Binder variants against a metal-dependent transcriptional regulator

The target is a metal-dependent transcriptional regulator with this sequence: MKIRQSAEDYLETILVLSQKKPMIRSIDVVNELGFSKPSVSIAMKNLRENGYISMDREGYITLKPAGREIAEMIYERHIFLSDMLVSLGVDRKTALEDACRIEHVISAESFEAMKRHIQEQREKAGNTGREKQEGQP

The starting design is a 64-residue minibinder: QELSWDEQMEQEFARIYEELQRKAASESGGEARESLEGIEAFLRLWGYFQKILARRRAARRARQ

Structure prediction before any mutation:
Amino acid sequence: MKIRQSAEDYLETILVLSQKKPMIRSIDVVNELGFSKPSVSIAMKNLRENGYISMDREGYITLKPAGREIAEMIYERHIFLSDMLVSLGVDRKTALEDACRIEHVISAESFEAMKRHIQEQREKAGNTGREKQEGQP
Amino acid sequence: QELSWDEQMEQEFARIYEELQRKAASESGGEARESLEGIEAFLRLWGYFQKILARRRAARRARQ
Repeated sequence: MKIRQSAEDYLETILVLSQKKPMIRSIDVVNELGFSKPSVSIAMKNLRENGYISMDREGYITLKPAGREIAEMIYERHIFLSDMLVSLGVDRKTALEDACRIEHVISAESFEAMKRHIQEQREKAGNTGREKQEGQP
Repeated sequence: QELSWDEQMEQEFARIYEELQRKAASESGGEARESLEGIEAFLRLWGYFQKILARRRAARRARQ
């Protein structure tokens, strides 16, 4: 499936906003992302025409199943990156911003490779857990 | 050759950095700018990991 990176950002933003507010409109997306109203309007139209979102007569936005699937996938990546940065000592606000920027450019393949290495560290520590407690920092 | 986990992580970060640079170089205008901002954030992540790796090496030396 081919979807532009900026479209993924919009879908993730809609998902995130829907967790904070019961109903969202394109102005909420404008305020969250800081993009121009015309740019957001064009993006919403494209997402609607491609079947990722619906908008009712009052302008309220809902994720369609295809859009939700993409948004949830991107959101998982965003959360993994931000949580990792926080665990490395990065302030949560900065971690969220940096995670967003990294997720914006990193391929799914590269993200999964990085995630796999980090998870392998945890598994190696568990497999040799007897030694991981030596020199408890 | 077998690589330590620290070396494997460094190689992976270096590979990703090169991939991001190639992507940014193939883009123009706003896309290139967004890609450069993402690369800067990735370099910050890589820098944090390098501090962790340095602490891990120091901890291993202290245990030896």

All structures and binding outcomes here are computed, and would need experiments to confirm them.

Do the binder swaps S35→T, G38→A and I52→D reduce binding to the target?

Result: No, predicted binding increases greatly. On binder helix 2, T35 and A38 rest against target V105, which their predecessors only grazed, and D52 keeps the contact I52 has with target L88. Elsewhere, binder K23 gains packing on target V105, while binder L45 loses target I102. Added methyl groups near V105 may help, but no swap is tested alone. This variant becomes the best design so far.

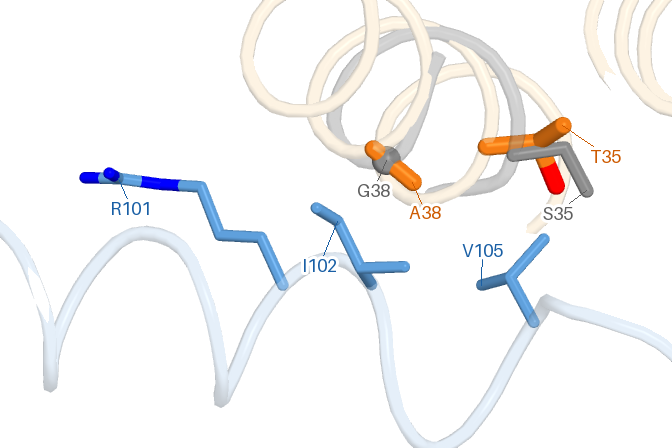
G38→A and S35→T beside target R101, I102 and V105, with old side chains gray, new ones orange and target residues blue. Throughout, dashed lines are the polar contacts of just the one model drawn; the description keeps to bonds found in a majority of the models.

How does a variant with I16→V, A38→V and F49→R compare with the best design so far?

Result: It is predicted to underperform by a wide margin. Before the swaps, binder I16 on helix 1 meets target I106 and S110, A38 meets target V105, and F49 skims target L88. The variant cannot be placed reliably, so crowding at position 38 or an unwelcome charge near L88 are only possible explanations.

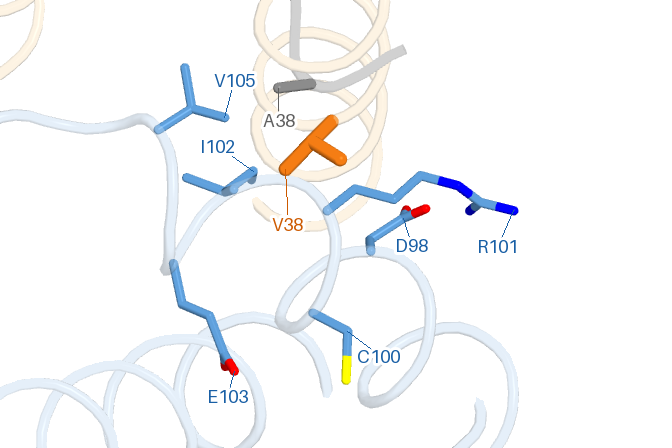
A38→V laid onto the earlier design's pose, near target D98, R101, I102 and V105.

Where does E31→G with R44→S belong: stronger binder, weaker binder or no change?

Result: A much weaker binder is predicted, with no dependable bound arrangement. Binder E31 has no steady partner here, whereas R44 forms a salt bridge with target D98. Serine cannot supply that charge, and glycine may also destabilize helix 2.

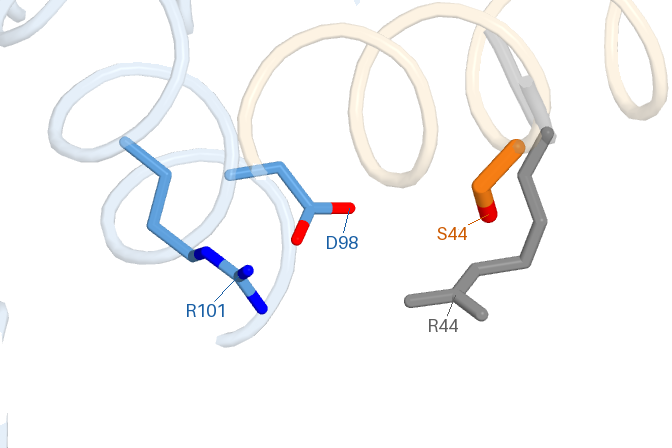
R44→S beside target D98 and R101.

What's the binding verdict on A38→S, F42→D and Y48→V?

Result: Unfavorable, with far weaker predicted binding. Beforehand, binder Y48 covers target L85, L88 and V90, A38 meets target V105, and F42 brushes target I102. The new contacts are uncertain, but two polar groups and a shorter side chain plausibly suit this hydrophobic surface poorly.

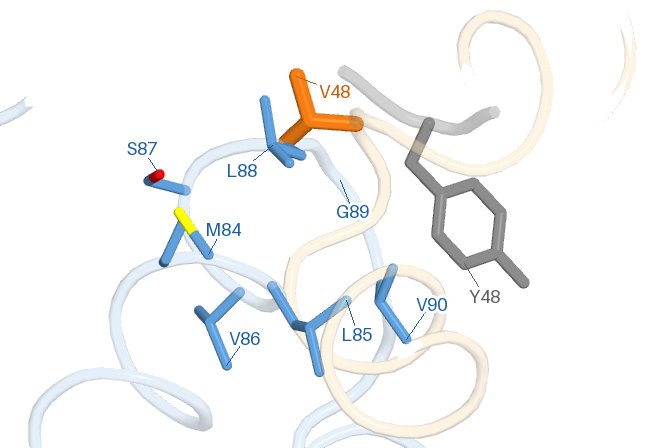
Y48→V laid onto the earlier design's pose, near target L85, L88 and V90.

Would W5→Q and R44→H tighten or loosen the grip on the target?

Result: They are predicted to loosen it greatly. On helix 1, binder W5 hydrogen-bonds to the backbone of target H117 and lies against H117, I118 and Q121; Q5 instead hydrogen-bonds to target E120 and K124. Binder H44 hardly reaches target D98, and Y48 loses target L85. New contacts from binder D6 to target Q121, and from binder M9 and I16 to target M114, apparently cannot make up for the lost ring packing and salt bridge.

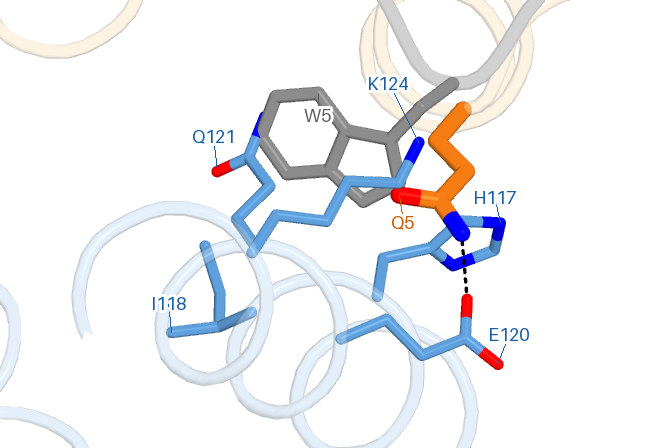
W5→Q among target H117, I118, E120, Q121 and K124.

Do Q8→R, L20→D and R44→E reduce binding?

Result: Yes, predicted binding falls sharply, and the binder's placement becomes uncertain. Binder Q8 originally lies against target H117, and L20 against target V105. Aspartate is a poor partner for valine, and glutamate at binder position 44 could repel target D98, which arginine attracts.

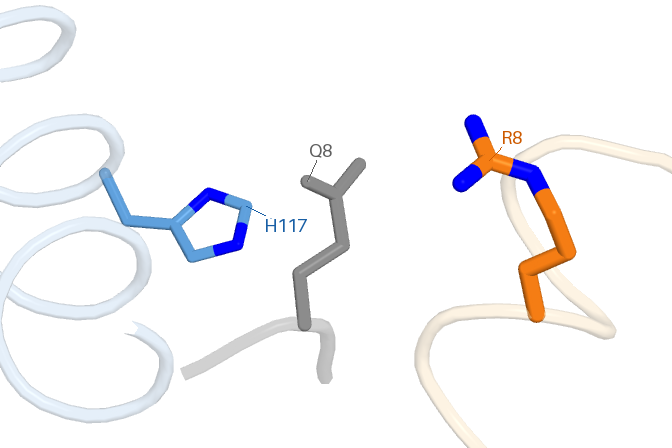
Q8→R laid onto the earlier design's pose, beside target H117.

How do R15→K and I16→V fare against the best design so far?

Result: The variant is expected to fall far short. Binder R15 hydrogen-bonds to target S110, while K15 finds no lasting partner. Binder V16 keeps target I106 but lacks isoleucine's contact with S110. Both swaps look conservative, yet both shorten a helix 1 side chain, suggesting that reach matters here.

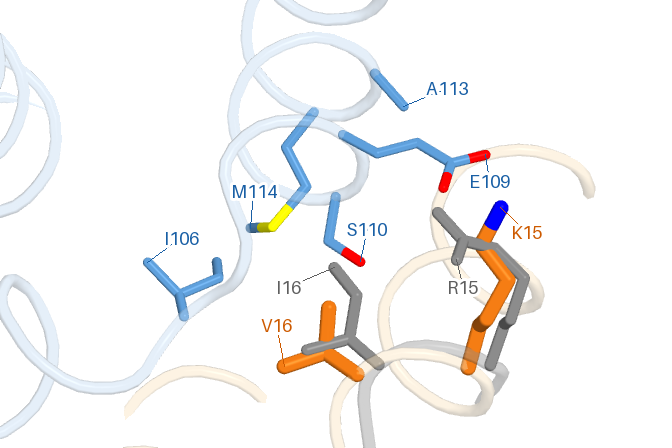
I16→V and R15→K near target I106, S110 and M114.

Do A41→V and F42→I make a stronger binder, a weaker binder or no change?

Result: A far weaker binder is predicted. Binder A41 nestles against target D98, R101 and I102, and F42 lightly touches I102. No trustworthy complex emerges for the variant. Valine may be too large for alanine's place, and adjacent beta-branched residues may strain helix 2.

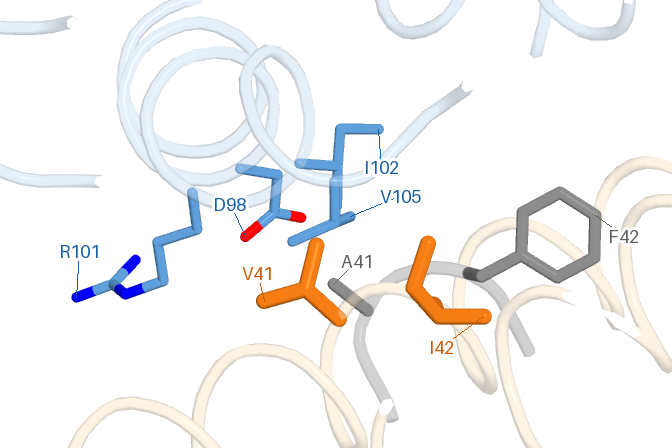
A41→V and F42→I beside target D98, R101, I102 and V105.

What's the verdict on E31→Q with L45→Y?

Result: Unfavorable, with a large drop in computed binding. Binder E31 makes no consistent contact, but L45 sits against target M84 and L85. Tyrosine's bulk and hydroxyl may fit this oily patch badly, though the variant's position is too uncertain to tell.

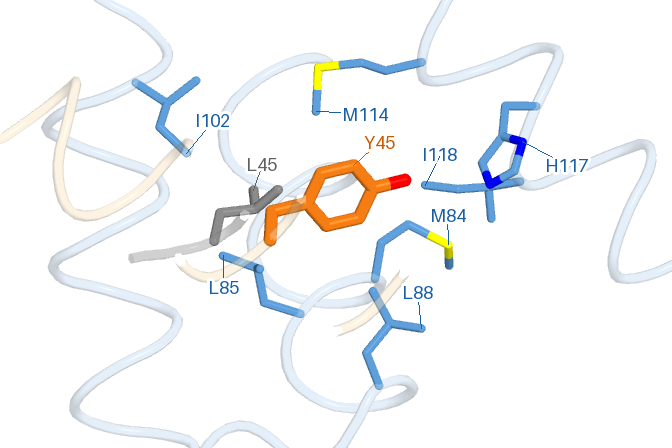
L45→Y near target M84, L85, L88 and I102.

Would A38→E and A41→K tighten or loosen the grip?

Result: They loosen the modelled grip severely, leaving no clear binding position. Binder A38 faces target V105, and A41 faces target D98, R101 and I102. Long, charged side chains probably lack room where helix 2 approaches the target so closely.

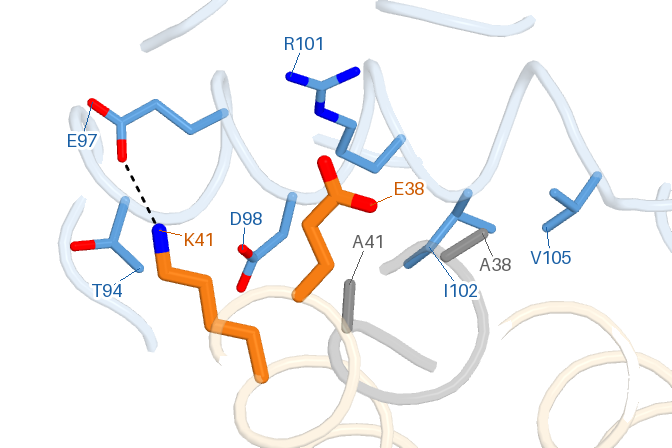
A41→K and A38→E near target D98, R101, I102 and V105.

Do F13→I and F42→M reduce binding?

Result: Yes, a large reduction is predicted. Binder F13 leans on target M114, and F42 grazes target I102; where their replacements sit is unresolved. Both swaps remove an aromatic ring while staying hydrophobic, so shape may matter, either at the interface or within the binder.

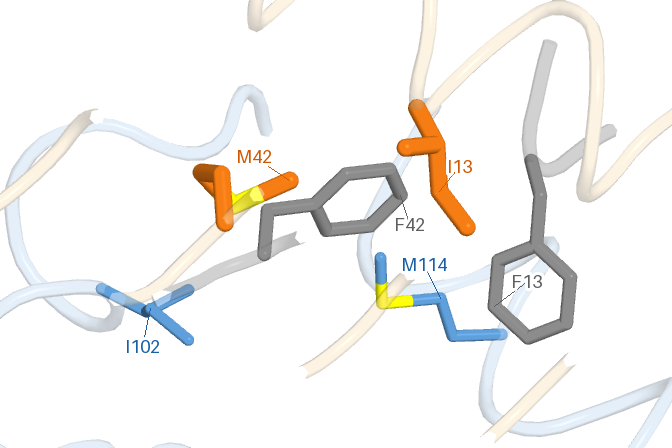
F42→M and F13→I beside target I102 and M114.

How does A41→L with R56→P compare with the best design so far?

Result: It is predicted to do much worse, with no reliable fit. Leucine may overfill the space binder A41 occupies against target D98, R101 and I102. Binder R56 only brushes target Q121, but proline could disrupt helix 2 regardless of that contact.

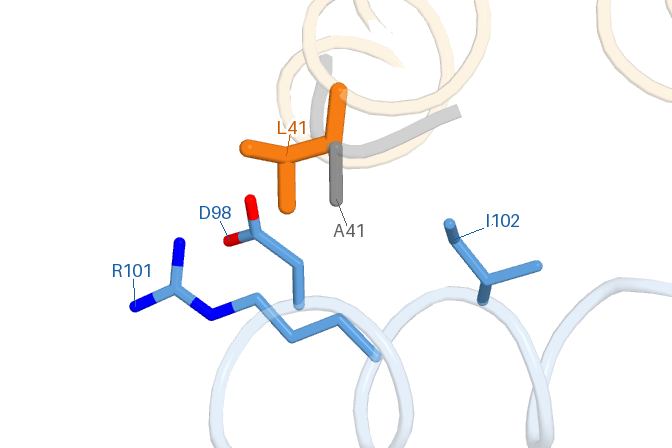
A41→L beside target D98, R101 and I102.

Which bin suits E12→R, T35→V and F49→Y: stronger binder, weaker binder or no change?

Result: Weaker binder, by a large predicted margin. Beforehand, binder E12 contacts target A113, T35 contacts target V105, and F49 skims target L88. The swaps reverse a charge, remove one hydroxyl and add another. With no credible placement for the variant, the contacts do not explain the loss.

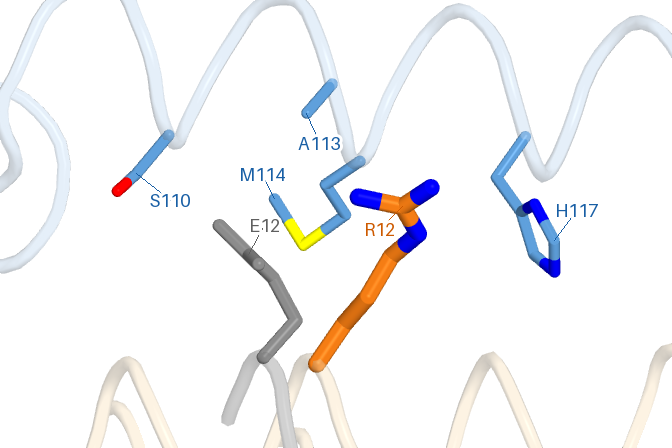
E12→R near target S110, A113, M114 and H117.

What's the binding verdict on G30→E and A38→G?

Result: Favorable, with stronger predicted binding. Binder position 30 has no steady target contact either way. Restoring G38 trades alanine's packing on target V105 for glancing contact with R101, I102 and V105. Meanwhile, binder E34 gains target Q5, and binder L45 regains target I102. Glycine at 38 may let helix 2 settle better, and glutamate at 30 may stabilize it, but their effects cannot be separated. This becomes the best design so far.

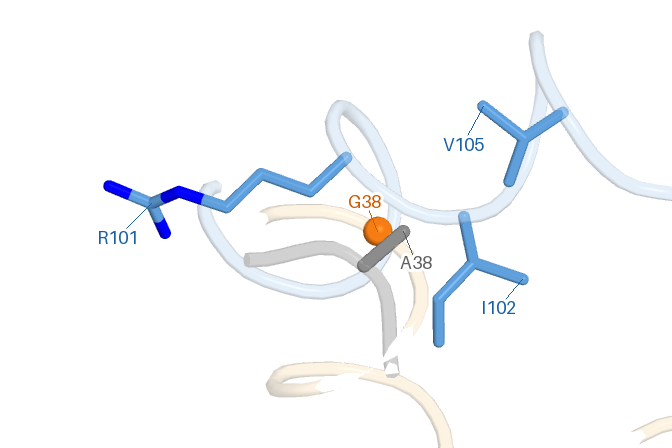
A38→G beside target R101, I102 and V105.

Would E30→G and R44→I tighten or loosen the grip?

Result: They are expected to loosen it greatly. Binder position 30 still has no steady partner. Binder I44 scarcely touches target D98, so the salt bridge disappears, and Y48 loses target L85. Every variant replacing R44 fares badly, which points to the charge pair, although each carries other swaps too.

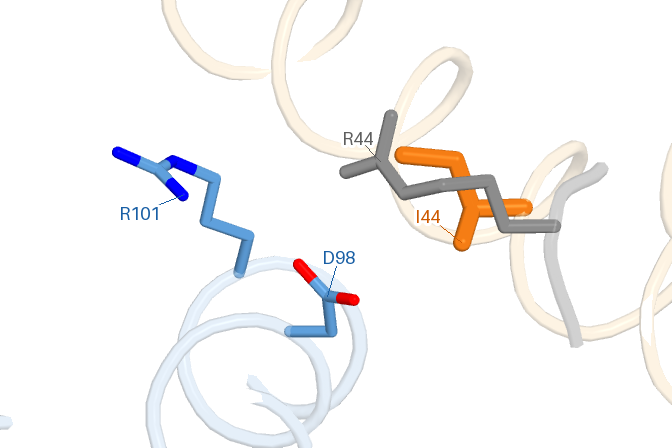
R44→I beside target D98 and R101.

Do Q8→S, E34→N and A41→W reduce binding?

Result: Yes, computed binding drops steeply, and no convincing complex forms. Before the swaps, binder Q8 touches target H117 and E34 touches target Q5. Shortening them may cost something, but tryptophan in A41's tight space is a likely cause, consistent with the other enlargements there.

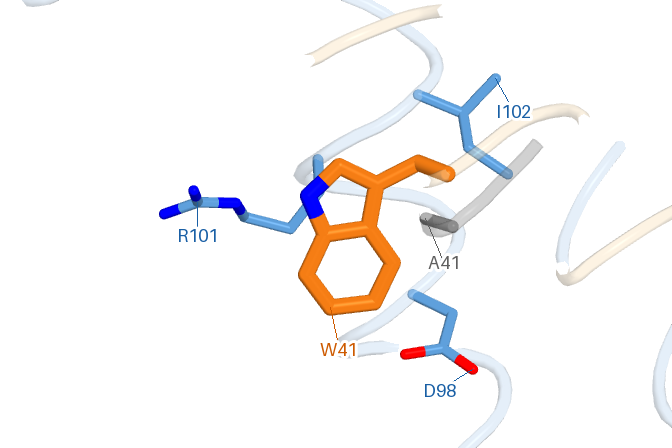
A41→W beside target D98, R101 and I102.

How do E10→D and Y48→A perform against the best design so far?

Result: The variant is predicted to underperform. Neither side chain at binder position 10 steadily contacts the target. Binder A48 keeps target L88 but cannot reach L85 or V90 as tyrosine does, so reduced hydrophobic coverage is the likelier explanation.

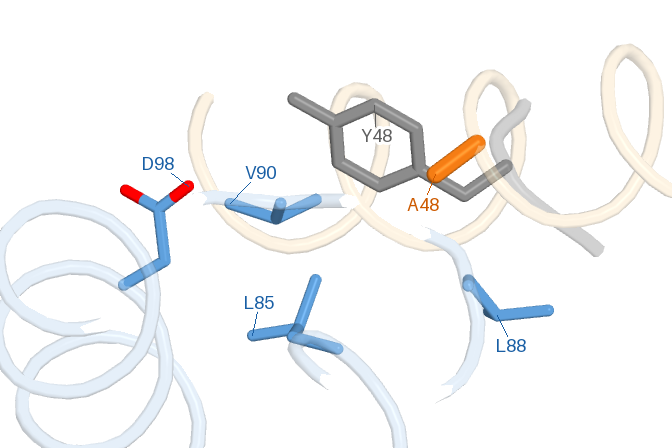
Y48→A near target L85, L88, V90 and D98.

The best design overall comes from the G30→E and A38→G variant. It differs from the start by G30→E, S35→T and I52→D, and is predicted to bind far better, with a confidently modelled interface.

Final sequence: QELSWDEQMEQEFARIYEELQRKAASESGEEARETLEGIEAFLRLWGYFQKDLARRRAARRARQ

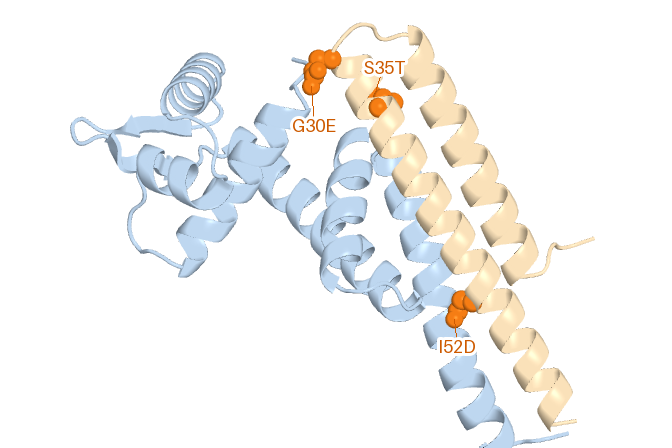
The final complex, with the target pale blue, the binder pale orange and side chains that differ from the start as orange spheres.

On binder helix 1, the predictions favor aromatic rings at W5, against target H117, I118 and Q121, and at F13, against target M114. They also favor hydrophobic I16 and L20 against target I106 and V105, while polar E19 hydrogen-bonds to target S107 and S110.

On binder helix 2, they favor glycine or alanine at 38 and alanine at 41, facing the target stretch from D98 to V105. Binder R44 supplies a positive charge for target D98, and F42, L45 and Y48 cover the hydrophobic surface of target M84, L85, L88, V90 and I102. In the final model, binder E31 also pairs with target R4.

The predictions argue against bulk at binder positions 38 and 41, acidic replacements for L20 or F42, losing R44, and shortening the side chains at 5, 15, 16 or 48. Because every variant combines swaps, these preferences are inferred from patterns rather than from isolated changes.